Client: Which surface of the target does this nanobody cover?

Consultant: A mostly helical patch and an adjoining loop on an HxlR-family transcriptional regulator from Halobacteria. The patch is rich in acidic side chains, with nonpolar spots among them. All structures and outcomes here are predicted, not measured.

Client: The target sequence is: MSSTESRLTHGWNGTVAHPQASLISMTDLFGRKWCPVVLYRVLRDGPMGFSELKRDIDGISGKMLTESLDTLETGYGLVERSVVSDRPFRVTYEPTERGESLDPLLGEMLDWATEHMDPEVA

The starting nanobody is: DVQLVESGGGSVQAGGSLRLSCAASGKVSEDYILGWFRQAPGKEREGVAAGARTGPKTYYADSVKGRFTVSLDNAENTVYLQMNSLKPEDTALYYCAAWYGVRPREAKLSEVKYWGQGTQVTVSS

Predicted structure:
């Protein structure tokens, strides 16, 4: 119901009329080194805590992980944080529905990169 | 190109069991999720179960949890659906499906890259 209303209020008859602006928006997320990597781990293995993510993502600092999680959660609404304990304070991260909607795109990107890039170097 | 071919459908009495198989031919990416959808007469196609080609995670629709089990044999490029405690409401055409992803879930129909032709499951009361 609401999706039809949203398309009608878009003003371009529900088609993508601005491919450049759309691609620029995607680079605000996927052009960051760590955000796609953190999202991948949360999608594949979530729910996960901060220490688990830091351990499982080679080369990420605690600062970069914090910044990436903040961007994914508050910036884009792709992951959500849940408090699982107050004493000691513990949280986990898992994908939102919006975050899950990116799973097919990530899978296709990984398949393409494996075939056409040298991921062993990266 | 990838082809998905289902088998194992048939008629069974309520409470019975069936095992569906889906053989994939061609180059099936390791970044695919393989799963099952079903479509009862007059209803929209809906997701049933899915598994990642790597890792242990699975997805089940609430209506089949505890009764259905999805499993994959990567050496044979085959996905299975073991259906136990079948009910008349499970009667449907069952489709094998493949889509890109790393987290099994009910995919939107538009996300599915390859569909099988379907195999009929009929459960009599």

Numbering runs sequentially along each chain, without an antibody scheme. Is the binder's Tyr100Gly design worse at binding than the start?

Consultant: Yes, it is predicted to be worse, so the start remains the current lead. In CDR3, Tyr100 lies against target Pro104, Gly107, Glu108 and Asp111, hydrogen-bonding to the last. Glycine gives no reliable pose, probably because it removes that packing and loosens the loop.

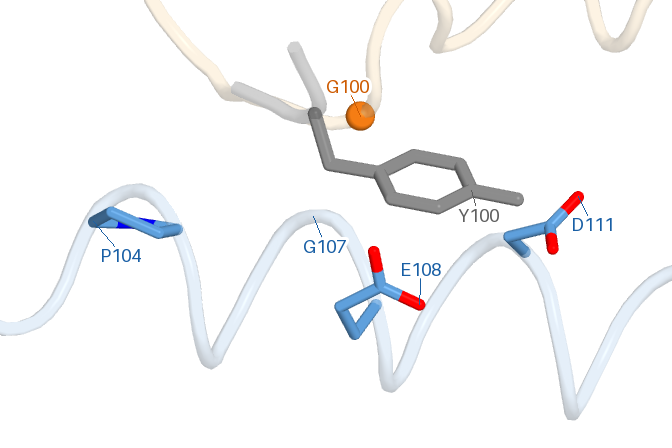
Tyr100Gly beside target Pro104, Gly107, Glu108 and Asp111, with the old side chain gray, the new residue orange and the target's residues blue. The close-ups each come from a single predicted structure, whose polar contacts are dashed; some don't hold up in repeat predictions, and the text doesn't count them.

Client: Is Thr54Ile predicted to bind more strongly?

Consultant: Yes, it appears to, and it becomes the current lead. This CDR2 position trades a hydrogen bond to target Arg44 for packing against it. Isoleucine may suit the hydrocarbon stretch of the arginine side chain.

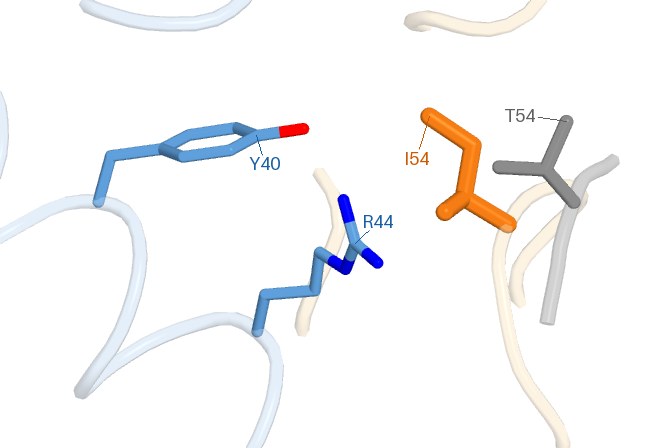
Thr54Ile near target Tyr40 and Arg44.

Client: Is Ile33Phe with Arg105Met an improvement or a regression?

Consultant: A large predicted regression. In the lead, binder Ile33 grazes target Asp103, and binder Arg105 hydrogen-bonds to the backbone of target Glu100. The variant cannot be placed reliably. Methionine cannot keep that bond and phenylalanine may crowd CDR1, so either could be responsible.

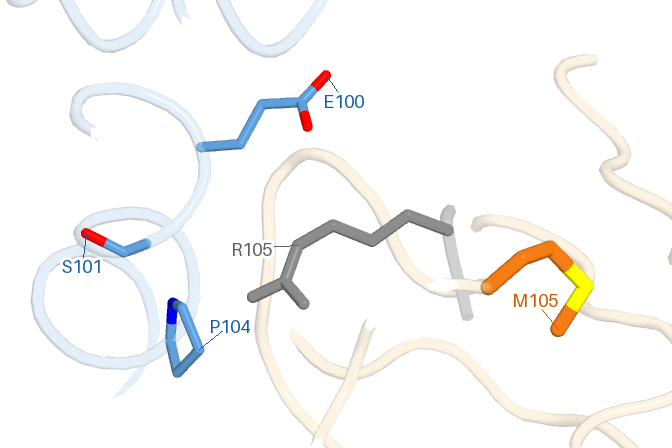
Arg105Met overlaid on the earlier pose, near target Glu100, Ser101 and Pro104.

Client: Is Lys27Tyr with Val102Lys worse than the current lead?

Consultant: Yes, far worse in the prediction. Binder Lys27 forms salt bridges with target Asp111 and Glu115, while binder Val102 nestles against target Tyr40, Leu43 and Arg44. No dependable pose emerges, plausibly because one change removes a complementary charge and the other puts a positive charge beside nonpolar residues and an arginine.

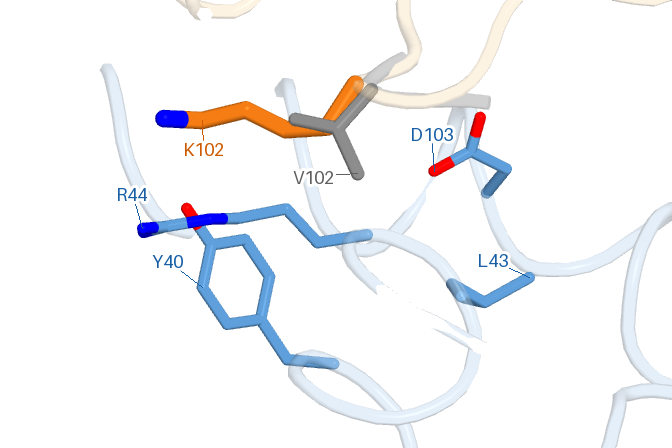
Val102Lys overlaid on the earlier pose, among target Tyr40, Leu43, Arg44 and Asp103.

Client: Is Gly101Ser expected to bind more strongly?

Consultant: No, it is expected to bind far more weakly. Binder Gly101 only brushes target Asp103, so its contacts do not explain why serine leaves the pose uncertain. CDR3 may need glycine's small size or unusual backbone angles here.

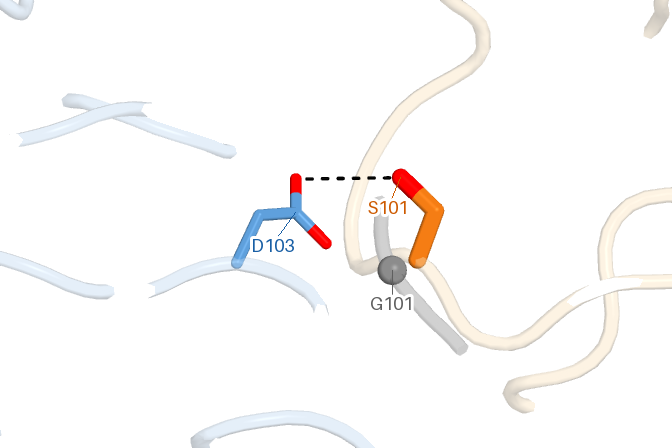
Gly101Ser beside target Asp103.

Client: Does Arg103Tyr with Lys113His improve binding or set it back?

Consultant: It sets predicted binding back sharply. Binder Arg103 hydrogen-bonds to the target backbone at Leu43 and Gly46, rests against Pro95 and forms a salt bridge with Glu100. Binder Lys113 pairs with target Glu108. The variant has no trustworthy pose, and losing positive charges against an acidic surface is a likely cause, though neither change is isolated.

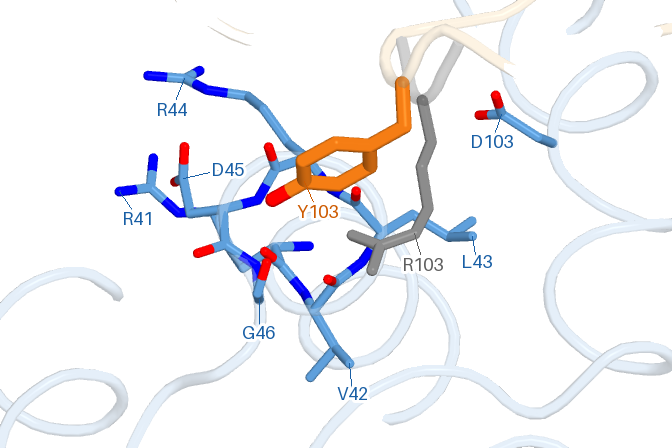
Arg103Tyr overlaid on the earlier pose, near target Leu43, Arg44, Gly46 and Asp103.

Client: Is Lys57Phe with Tyr100His worse at binding?

Consultant: Yes, it is computed to be far worse. Binder Lys57 lies against target Asp45 and hydrogen-bonds to the Gly46 backbone. Phenylalanine's side chain cannot donate that bond, and histidine may not reproduce tyrosine's fit along the target helix. With no reliable pose, both explanations are tentative.

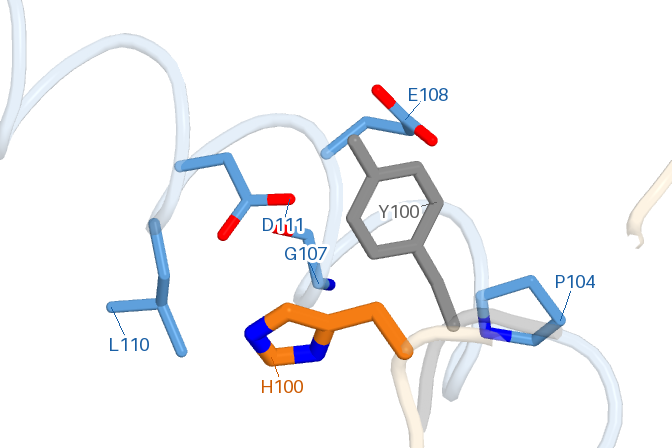
Tyr100His beside target Pro104, Gly107, Glu108 and Asp111.

Client: Is Asp31Glu with Lys57Trp predicted to bind more strongly?

Consultant: No, it appears much weaker. In CDR1, Asp31 touches target Gly107 and hydrogen-bonds to the Asp111 backbone, close to that residue's negative charge. Glutamate keeps the like charge, while tryptophan replaces the lysine that reaches the target loop. Either might explain why the variant finds no convincing placement.

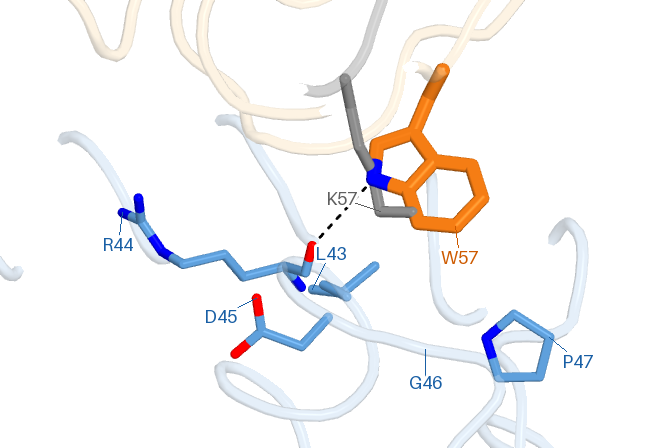
Lys57Trp near target Arg44, Asp45, Gly46 and Pro47.

Client: Is Tyr100Thr an improvement or a regression?

Consultant: Neither; it is predicted to be on par, and the lead keeps tyrosine. Threonine still meets target Gly107 and Asp111, and its hydrogen bond goes to Glu108. Elsewhere, binder Asp31, Tyr32 and Val102 gain packing while Arg103 loses some. These adjustments may offset the missing ring.

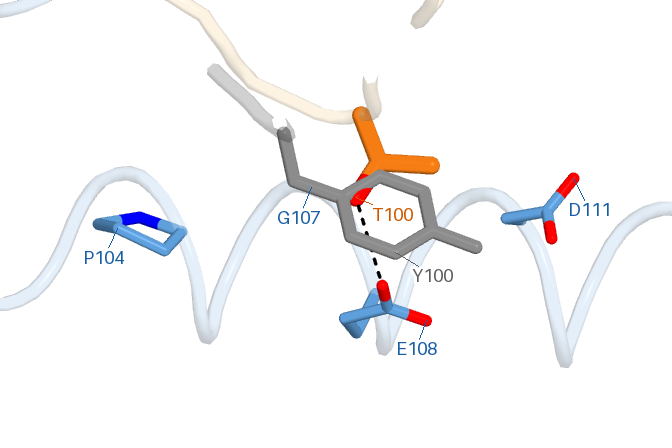
Tyr100Thr beside target Pro104, Gly107, Glu108 and Asp111.

Client: Is Asp31Phe with Ile33Val worse than the current lead?

Consultant: No, it is predicted to be far better, and both changes join Ile54 in the current lead. Binder Phe31 covers target Gly107, Leu110 and Asp111. Glycine leaves room on a helix for a ring, leucine offers a nonpolar partner, and the like-charge pairing disappears. Binder Val33 makes no steady contact, and Lys113 loses its salt bridge. The contacts point toward phenylalanine, but the gain belongs to the pair.

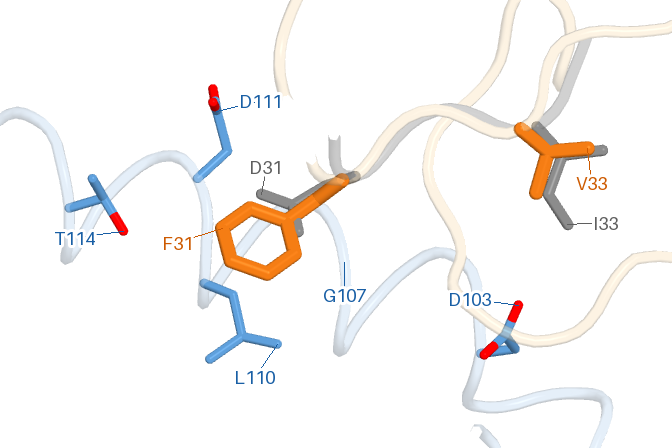
Asp31Phe and Ile33Val near target Asp103, Gly107, Leu110 and Asp111.

Client: Is Phe31Ile with Lys57Arg expected to bind more strongly?

Consultant: No, far more weakly by prediction. Binder Ile31 holds none of the ring's contacts steadily, and Arg57 merely skims the target around Gly46, without lysine's hydrogen bond. Binder Ser29 and Tyr100 also lose their bonds to target Asp111, and new salt bridges elsewhere apparently fail to compensate. Similar chemistry in a different shape may not be enough.

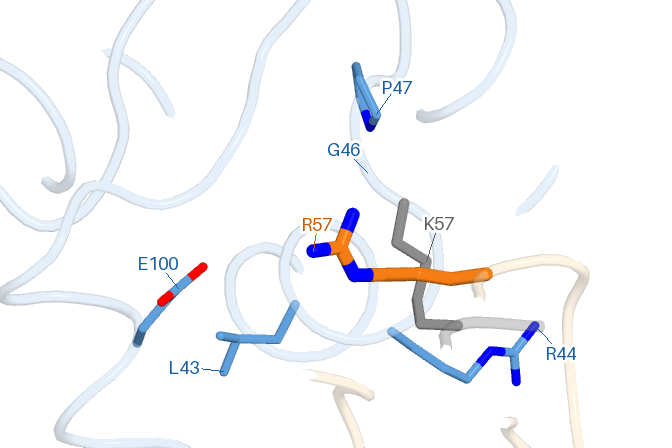
Lys57Arg near target Leu43, Arg44 and Gly46.

Client: Is Gly101Lys a step forward or back?

Consultant: A large predicted step back. Binder Gly101 sits just within reach of target Asp103, Pro104 and Gly107, and lysine yields no settled pose despite the nearby acid. Since serine also fares badly, space or backbone shape probably matters more than charge.

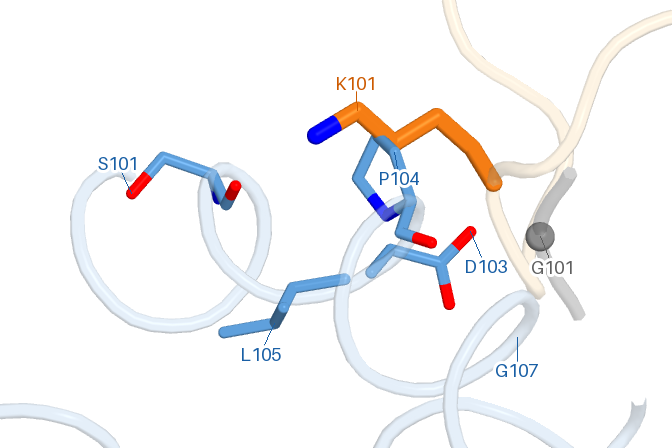
Gly101Lys overlaid on the earlier pose, beside target Asp103, Pro104 and Gly107.

Client: Is Phe31Trp with Lys57Tyr worse at binding?

Consultant: Yes, it is modelled as worse. Binder Trp31 keeps phenylalanine's partners and adds target Tyr40. Binder Tyr57 exchanges the bond to target Gly46 for one to Asp45 and leans on Arg44. However, binder Arg103 shifts toward target Arg44, losing its Leu43 hydrogen bond and its packing against Pro95 and Glu100. That disturbance may outweigh the additions.

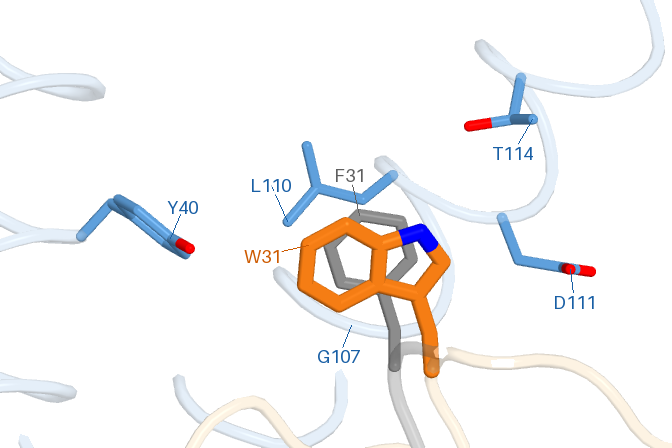
Phe31Trp near target Tyr40, Gly107, Leu110 and Asp111.

Client: Is Phe31His with Tyr100Pro predicted to bind more strongly?

Consultant: No, it appears weaker. Binder His31 retains only target Leu110, and binder Pro100 loses tyrosine's hold on target Asp111. Binder Arg103 also loses its bond to target Gly46, although binder Lys113 regains its salt bridge. Poorer coverage around Asp111 is a plausible cause.

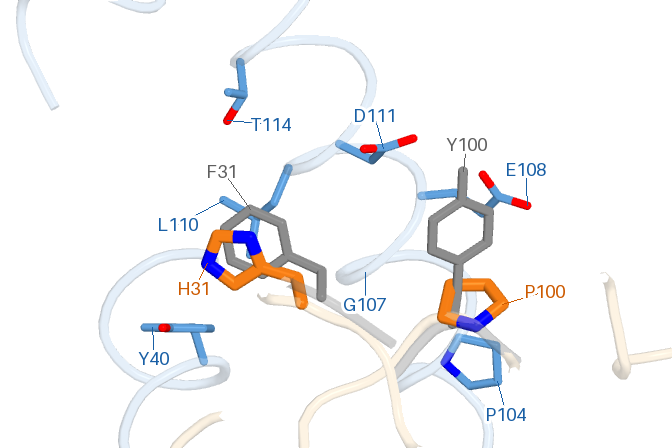
Tyr100Pro and Phe31His near target Pro104, Gly107, Leu110 and Asp111.

Client: Is Phe31His with Ile54Thr an improvement or a regression?

Consultant: Neither; predicted binding is comparable, and the lead stands. Here binder His31 covers target Gly107, Leu110 and Asp111 as phenylalanine does, while binder Thr54 rests against target Arg44, which isoleucine only grazes in the lead. So histidine can fit, which casts suspicion on proline in the previous design, and isoleucine seems dispensable in this combination.

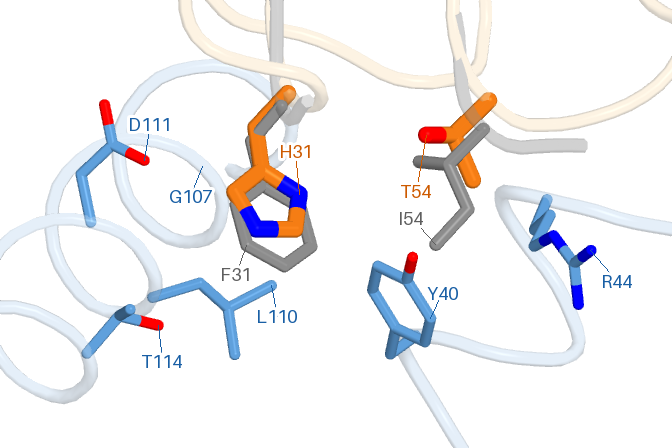
Phe31His and Ile54Thr near target Arg44, Gly107, Leu110 and Asp111.

Client: Is Phe31Met with Arg103Asn worse than the current lead?

Consultant: Yes, it is predicted to be far worse. Methionine lacks the flat ring that covers target Gly107, and asparagine is neutral and probably too short to link the target loop with Glu100 as arginine does. The pose is unresolved, and the two effects cannot be separated.

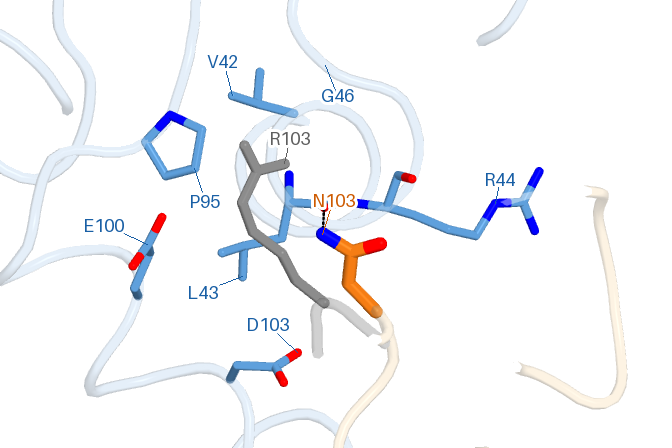
Arg103Asn near target Leu43, Gly46, Pro95 and Glu100.

Client: Is Pro56Gln expected to bind more strongly?

Consultant: No, it is expected to be comparable, so proline stays. Binder Pro56 lightly brushes target Arg44 and Asp45, and glutamine makes no lasting contact, suggesting that this CDR2 position contributes little.

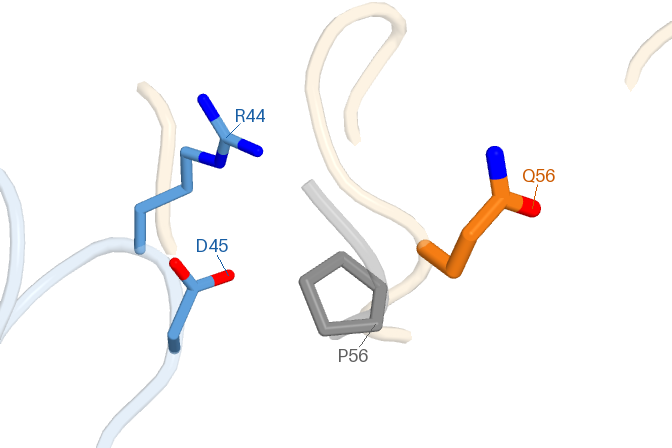
Pro56Gln near target Arg44 and Asp45.

Client: Which design comes out best overall?

Consultant: The one carrying Asp31Phe, Ile33Val and Thr54Ile. It is predicted to bind far better than the start, with a confidently modelled interface. Its sequence is: DVQLVESGGGSVQAGGSLRLSCAASGKVSEFYVLGWFRQAPGKEREGVAAGARIGPKTYYADSVKGRFTVSLDNAENTVYLQMNSLKPEDTALYYCAAWYGVRPREAKLSEVKYWGQGTQVTVSS

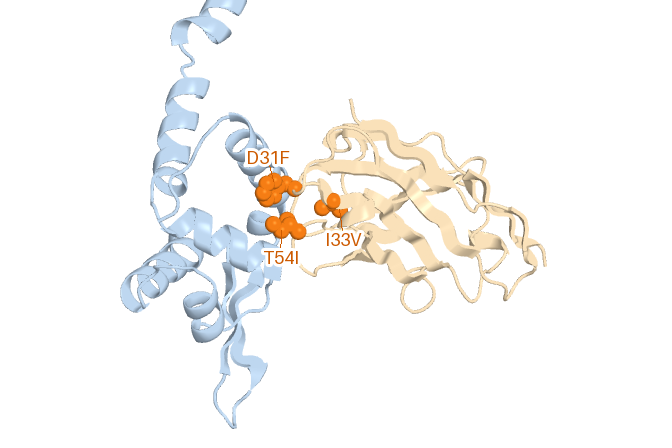
The final complex, with the target pale blue, the binder pale orange and the side chains that differ from the start as orange spheres.

Client: What does this target want from a binder?

Consultant: The predictions favor a flat, uncharged ring at binder position 31, over target Gly107, Leu110 and Asp111. Phenylalanine serves alongside Val33, and histidine can too. In CDR3, they favor glycine at 101, a compact nonpolar valine at 102 against target Tyr40, Leu43 and Arg44, and arginine at 103 reaching the target backbone and Glu100. The backbones of that valine and arginine also hydrogen-bond to target Asp103. Binder position 100 suits a side chain that both packs and hydrogen-bonds, as tyrosine and threonine do.

Around this core, the predictions favor keeping binder Lys27 by target Glu115, binder Ser29 by target Asp111 and binder Lys57 by target Gly46. Isoleucine at binder position 54 helps in at least one setting, and 56 tolerates glutamine. They argue against enlarging Gly101 or stripping position 100 to glycine. Designs that replace the binder's contacting lysines or arginines also fare worse, although that evidence always comes from paired changes.